Q: The target is listed as angiotensin-converting enzyme 2 from Mesangiospermae: MGDSSSASYIHLVQHLIEKCLIFHMTKQECMRALSEHANIEPVITSTVWNELEKENKRFFEAYAQSLESKADDQMSEEETRQMIQKMISDSSKDSGD

The starting antibody Fv, numbered sequentially along each chain, is: VH: QVQLQESGPGLVKPSQTLSLTCSFSGFPLDLTLYSLGWIRQPSGKGLEWLAHITLFNRIAYNPSLKSRLTISKDTSKNQVSLKITSVTAADTAVYFCAHIELLRNLRAYWGQGTLVTVSS VL: DIQMTQSTSSLSASVGDRVTITCRASDSVLNLLNWYQQKPGKAVKLLIYYASNLQSGVPSRFSGSGSGTDYTLTISSLQQEDFATYFCQQLFSDLPTFGQGTKLEIK

Co-folded model of the target and the binder:
Amino acid sequence: MGDSSSASYIHLVQHLIEKCLIFHMTKQECMRALSEHANIEPVITSTVWNELEKENKRFFEAYAQSLESKADDQMSEEETRQMIQKMISDSSKDSGD
Amino acid sequence: QVQLQESGPGLVKPSQTLSLTCSFSGFPLDLTLYSLGWIRQPSGKGLEWLAHITLFNRIAYNPSLKSRLTISKDTSKNQVSLKITSVTAADTAVYFCAHIELLRNLRAYWGQGTLVTVSS
Amino acid sequence: DIQMTQSTSSLSASVGDRVTITCRASDSVLNLLNWYQQKPGKAVKLLIYYASNLQSGVPSRFSGSGSGTDYTLTISSLQQEDFATYFCQQLFSDLPTFGQGTKLEIK
Repeated sequence: MGDSSSASYIHLVQHLIEKCLIFHMTKQECMRALSEHANIEPVITSTVWNELEKENKRFFEAYAQSLESKADDQMSEEETRQMIQKMISDSSKDSGD
Repeated sequence: QVQLQESGPGLVKPSQTLSLTCSFSGFPLDLTLYSLGWIRQPSGKGLEWLAHITLFNRIAYNPSLKSRLTISKDTSKNQVSLKITSVTAADTAVYFCAHIELLRNLRAYWGQGTLVTVSS
Repeated sequence: DIQMTQSTSSLSASVGDRVTITCRASDSVLNLLNWYQQKPGKAVKLLIYYASNLQSGVPSRFSGSGSGTDYTLTISSLQQEDFATYFCQQLFSDLPTFGQGTKLEIK
């Protein structure tokens, strides 16, 4: 559960969550999007989200309030897929291009 | 009011380490999703992104310079710092720090820049 | 990584002209793109954020448009103070690269 390839995977999930936050996604929307488009088990996304929340309580409190007031900031399913797939593609290029 | 101010040595000799500090105010480092970064501009040339660090302490470096760059954040001092090792004349530039709001916003706040000259 | 191309490095125009400056990304950037103005010896000024939103305090003659890989900054009626260099920046990737700039000069 906690070796160096697990640490790399967790950092990838953190990065993907950052992108989801940029687009005002809820935790549940993020879990679904990463499961559907990056083949990440929702429990992994939830665990990383909860750890980020624990370490960044004030941010996530403000974020939750911003979600309640930002109903028109929704991204389409196709835009979500493109964002996630592009980011995974860019991440793999970092290793050997 | 958001403000950023770069501080640097002005003159650095070749092969030494260039150290830069950015002090900022007007946005708390624990309430917004942000990227804090460093950009440089050689005289008469374009803008080059060097590095950034996010709220979650995720760091990214320009790949062409990665081996020489170190970015760090000190939230208690409202500072972000950059070190560039083994400098040459090619590192002579104006150095800017910037704060980018990321919540589907992308408002960017830049410092005024500080000139660093690498010369014997 | 994503390269940003401003195909025109220098553009001459007169006060009152409509000016367009284009920026092309090597891959889609999902409107995560800013436009900046820089005058010699001055700080970089944000004009347009998130492809099309006008920054507070920027005159309404400035506008941004585009999507995917192709983005445009438009100045609807050029003023004397608008002669400067204009840069785009994509903010999608972890290397948020800039276009090389377009210098706008008085004809």

All structures and binding outcomes here come from computation, with no experimental measurement behind them.

What does VL F92Q do?

A: It is predicted to bind about as well as the start, which remains the working design. Gln92 gives up the ring's contacts with target Met83 and Lys86 but keeps the backbone hydrogen bond to target Lys19, so the ring appears dispensable.

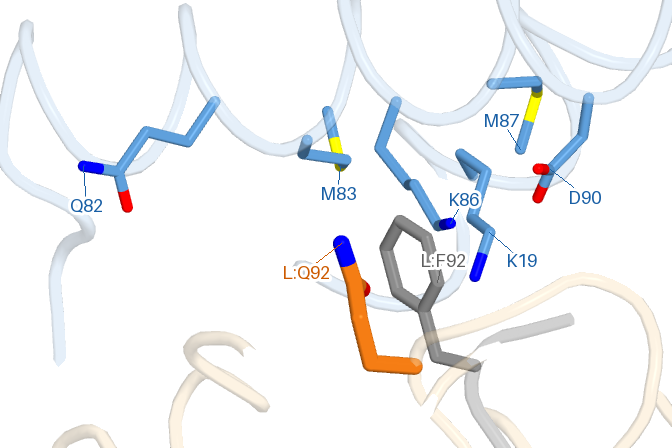
VL F92Q is shown near target Lys19, Met83 and Lys86, with the old side chain gray, the new one orange and target residues blue. Dashes in these pictures mark polar contacts in a single prediction; the text counts only contacts that most of the models share.

Q: What about VL L30F?

A: This substitution is expected to enhance affinity and enters the working design. Leu30 touched only target Met83, whereas Phe30 also reaches Phe23 and Gln82, and VL Phe92 now leans on target Lys19. The larger ring probably covers this partly hydrophobic patch more fully.

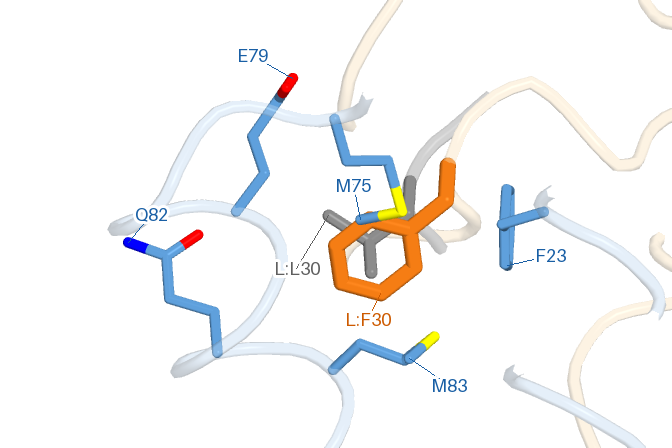
VL L30F is shown with target Phe23, Gln82 and Met83.

Q: And VL P96F, in CDR-L3?

A: It outperforms the working design in silico and is carried forward. Neither residue has a steady target contact, so the effect may be indirect, perhaps through loop shape. Elsewhere, VH Leu33 and Leu103 gain contact with target Leu21, and VH Leu55 with target Asn56. VH Arg58 loses its hydrogen bond to target His15, and VL Phe30 leaves target Phe23.

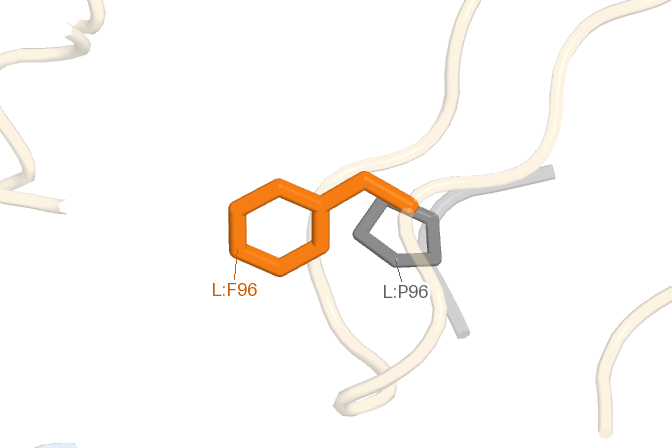
VL P96F is shown, with no target residue near enough to draw.

Q: How does VH N105S + VL L32S fare?

A: The pair is predicted to bind worse and is dropped. VH position 105 has no lasting target contact either way, while the small, polar VL Ser32 loses leucine's contact with target Phe23. The recently gained contacts with target Leu21 and Asn56 also go, although VH Phe56 adds a backbone hydrogen bond to target Gln14. Neither substitution can be blamed alone.

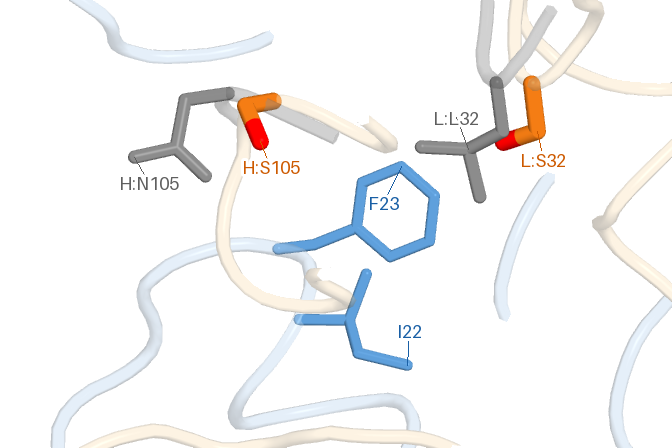
VH N105S + VL L32S is shown with target Ile22 and Phe23.

Q: What happens with VH R58Q, in CDR-H2?

A: It is expected to reduce affinity, so arginine stays. Gln58 still lies against target His15 and Glu18 and forms a hydrogen bond to Gln14, but a neutral amide cannot keep the salt bridge to Glu18. That loss, along with fewer contacts at target Leu21 and Asn56, plausibly outweighs new VL contacts with target Phe23 and His15.

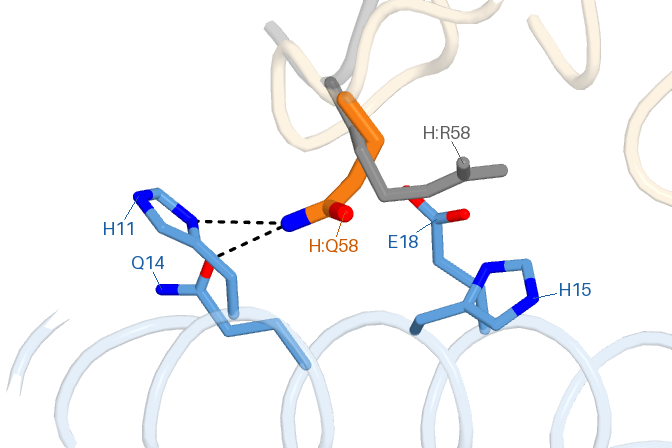
VH R58Q is shown with target Gln14, His15 and Glu18.

Q: And VH F56V, in the same loop?

A: This variant underperforms in silico and is set aside. Phe56 nestles among target Glu18, Leu21, Leu52, Asn56 and Phe60, while valine reaches only Leu52. It is probably too small to fill this largely hydrophobic site.

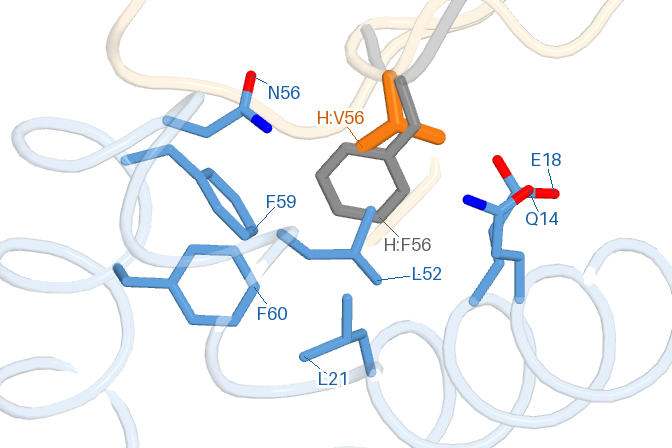
VH F56V is shown with target Glu18, Leu21, Leu52, Asn56 and Phe60.

Q: What comes of VH D30I + VL F30H?

A: Predicted binding is worse, and neither is kept. VH Ile30 retains aspartate's contact with target Arg58 and its backbone hydrogen bond with target Phe59, but loses the salt bridge to that arginine. VL His30 touches target Glu79 instead of Gln82 and Met83, and VL Phe92 no longer rests against target Lys19 and Met87. Lost charge pairing, lost nonpolar contact or both could be responsible.

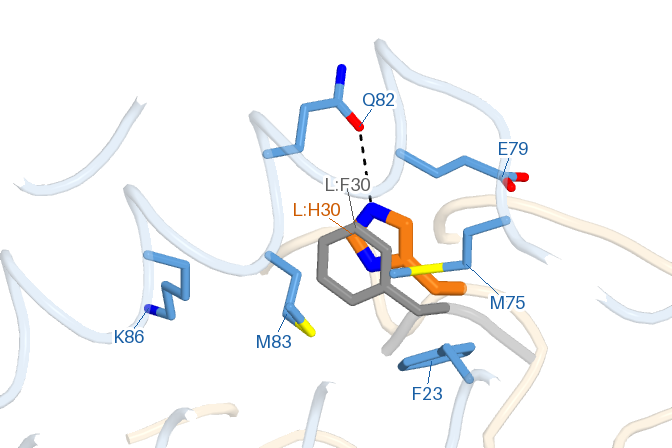
VL F30H is shown with target Glu79, Gln82 and Met83.

Q: How about VH R104N + VL L32I?

A: Together they are expected to reduce affinity, so the working design stands. In CDR-H3, Arg104 lay along target Ile22, Phe23 and His24, with a backbone hydrogen bond to Ile22 and a salt bridge to Asp73. Asn104 holds none of these, and VH Asp30 loses its backbone bond to target Phe59. VL Ile32 keeps target Phe23 and adds Ile22. The visible losses are in VH, but this variant cannot separate the two substitutions.

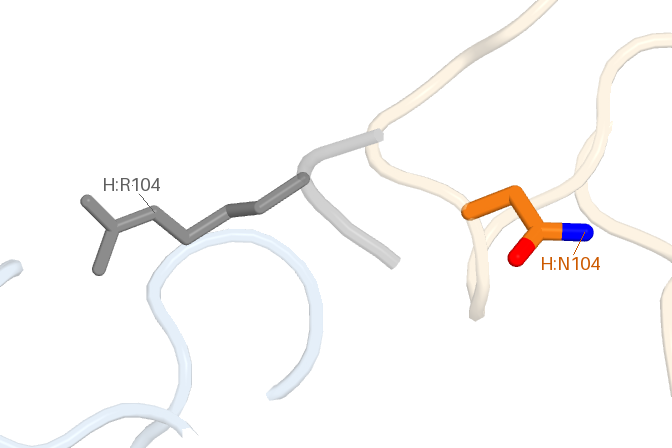
VH R104N is shown with the old binder laid onto the new pose and no target residue close enough to draw.

Q: What does VL F92L do?

A: Expected affinity is about the same, and Phe92 stays. Leucine keeps the backbone hydrogen bond to target Lys19 and the contact with Met83, but not the ring's packing against Lys19, Lys86 and Met87. VL Phe30 picks up target Met75 and Glu79. As with glutamine, the backbone bond may matter more than the side chain.

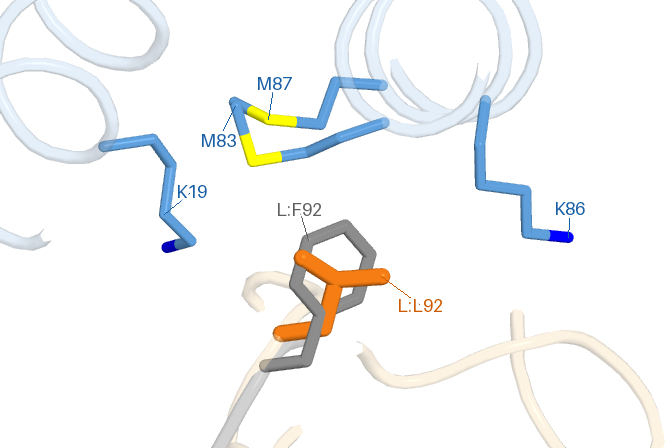
VL F92L is shown with target Lys19, Met83, Lys86 and Met87.

Q: And VH L103P?

A: It roughly ties with the working design in silico and is not adopted. Proline trades leucine's contacts with target Leu21, Phe59 and Tyr63 for His24. VH Asp30 loses its backbone bond to target Phe59, while VH Tyr34 and Arg58 gain hydrogen bonds to target Lys19 and His15, respectively. These shifts may cancel out.

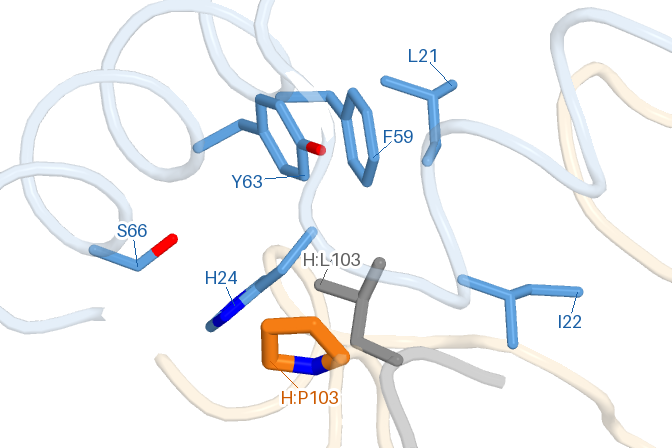
VH L103P is shown with target Leu21, His24, Phe59 and Tyr63.

Q: What about VL L32I by itself?

A: It is predicted to bind worse, so leucine remains. Both isomers touch target Phe23, and the only contact lost is between VH Leu55 and target Asn56, which does little to explain the result. It does suggest that the earlier setback with VH R104N need not have come from removing the arginine.

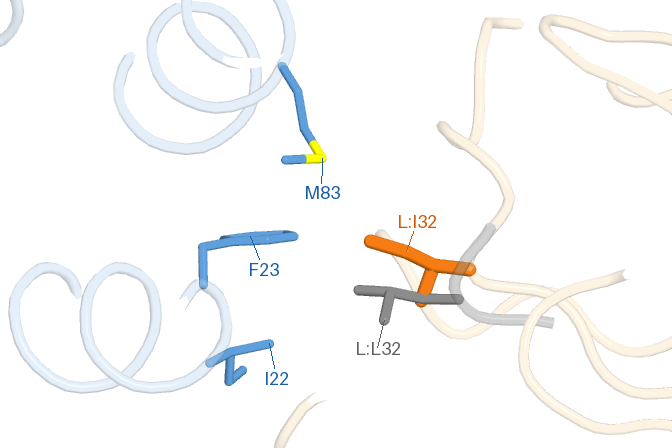
VL L32I is shown with target Ile22, Phe23 and Met83.

Q: And VL L32D?

A: Predicted binding is essentially unchanged, and the working design keeps Leu32. Aspartate leaves target Phe23 and only grazes Lys19, and VH Leu55 again loses target Asn56. Neither lost contact therefore seems essential, and hydrophobicity alone cannot explain this position's preferences.

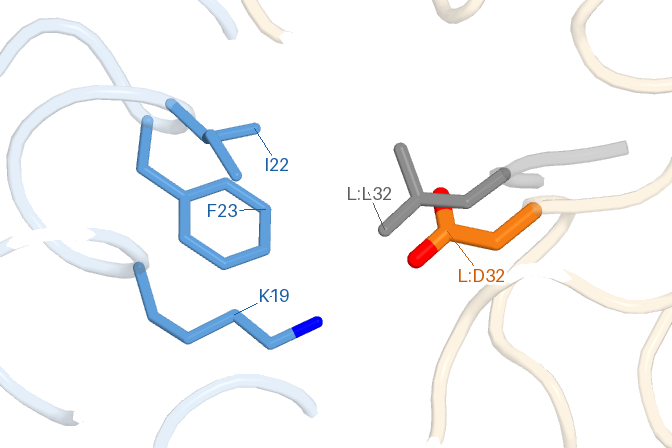
VL L32D is shown with target Lys19, Ile22 and Phe23.

Q: How does VH L33F, in CDR-H1, compare?

A: It performs about equally in silico and is not carried forward. The ring keeps target Phe59 and exchanges Leu21 for Glu18 and Ile22, while VL Phe30 regains target Phe23. There seems to be room for a larger side chain, without a clear benefit.

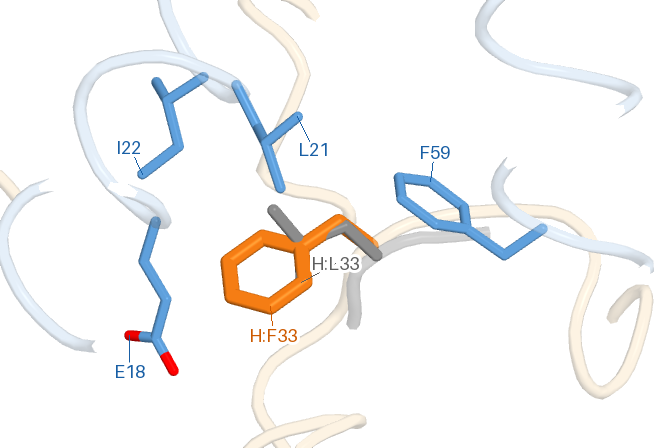
VH L33F is shown with target Glu18, Leu21, Ile22 and Phe59.

Q: What about VH L103K?

A: Little change in affinity is expected, so Leu103 stays. Lysine gives up target Leu21, Phe59 and Tyr63 and merely brushes Ile22. Taken with the proline variant, this suggests that leucine's hydrophobic contacts contribute less than their appearance implies.

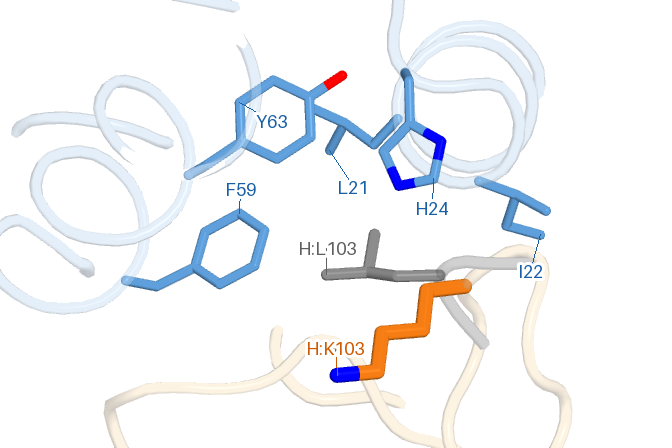
VH L103K is shown with target Leu21, Ile22, Phe59 and Tyr63.

Q: And VH L31I + VH R104E?

A: This variant is predicted to bind better and becomes the working design. Ile31 touches target Arg58 just as leucine did. Glu104 abandons arginine's contacts with target Ile22, Phe23, His24 and Asp73 and forms a salt bridge with target Lys70, while VL Leu32 gains target Lys19. The new charge pair is a plausible cause, but neither substitution appears alone, so the credit cannot be assigned.

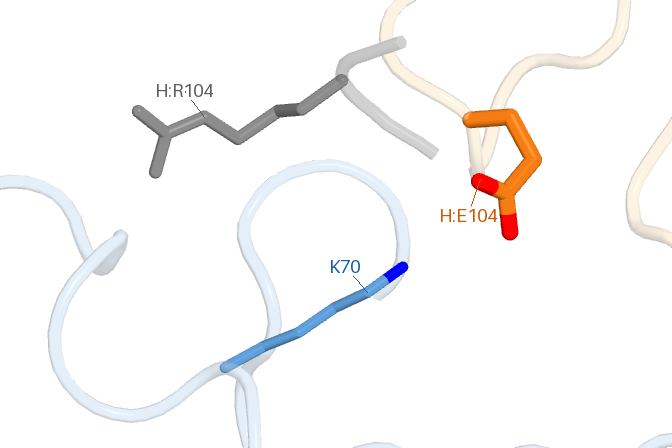
VH R104E is shown with target Lys70, with the old binder laid onto the new pose.

Q: Which design is best overall?

A: The one carrying VH L31I + VH R104E + VL L30F + VL P96F, which has a confidently modelled interface and is predicted to bind far better than the start: VH: QVQLQESGPGLVKPSQTLSLTCSFSGFPLDITLYSLGWIRQPSGKGLEWLAHITLFNRIAYNPSLKSRLTISKDTSKNQVSLKITSVTAADTAVYFCAHIELLENLRAYWGQGTLVTVSS VL: DIQMTQSTSSLSASVGDRVTITCRASDSVFNLLNWYQQKPGKAVKLLIYYASNLQSGVPSRFSGSGSGTDYTLTISSLQQEDFATYFCQQLFSDLFTFGQGTKLEIK

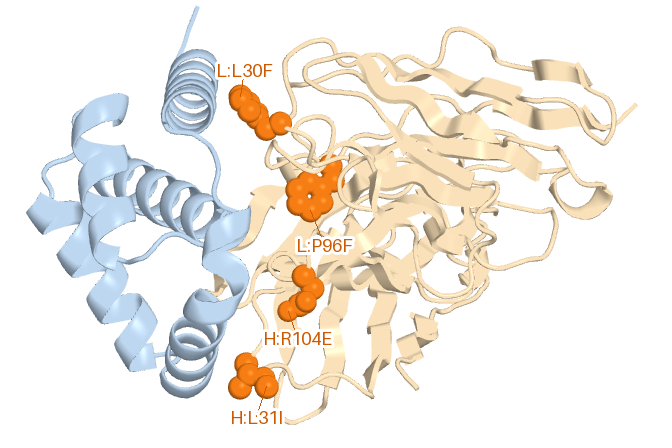
The final complex is shown with the target pale blue, the binder pale orange and the side chains that differ from the start as orange spheres.

Q: What does this target want from a binder?

A: The predictions favor a large aromatic at VH 56 for the site around target Leu21, Leu52 and Phe60, and arginine at VH 58 to pair with target Glu18. They also favor phenylalanine at VL 30, against target Gln82 and Met83, and at VL 96, where it seems to act indirectly. With less certainty, because the evidence comes from paired substitutions, they favor VH Asp30 and Ile31 beside target Arg58 and VH Glu104 opposite target Lys70.

VH 33, VH 103 and VL 92 tolerate the replacements tried. At VL 32, leucine and aspartate fare alike, while serine is suspect. The clearest things to avoid, for predicted affinity, are isoleucine at VL 32, shrinking VH Phe56 and neutralizing VH Arg58.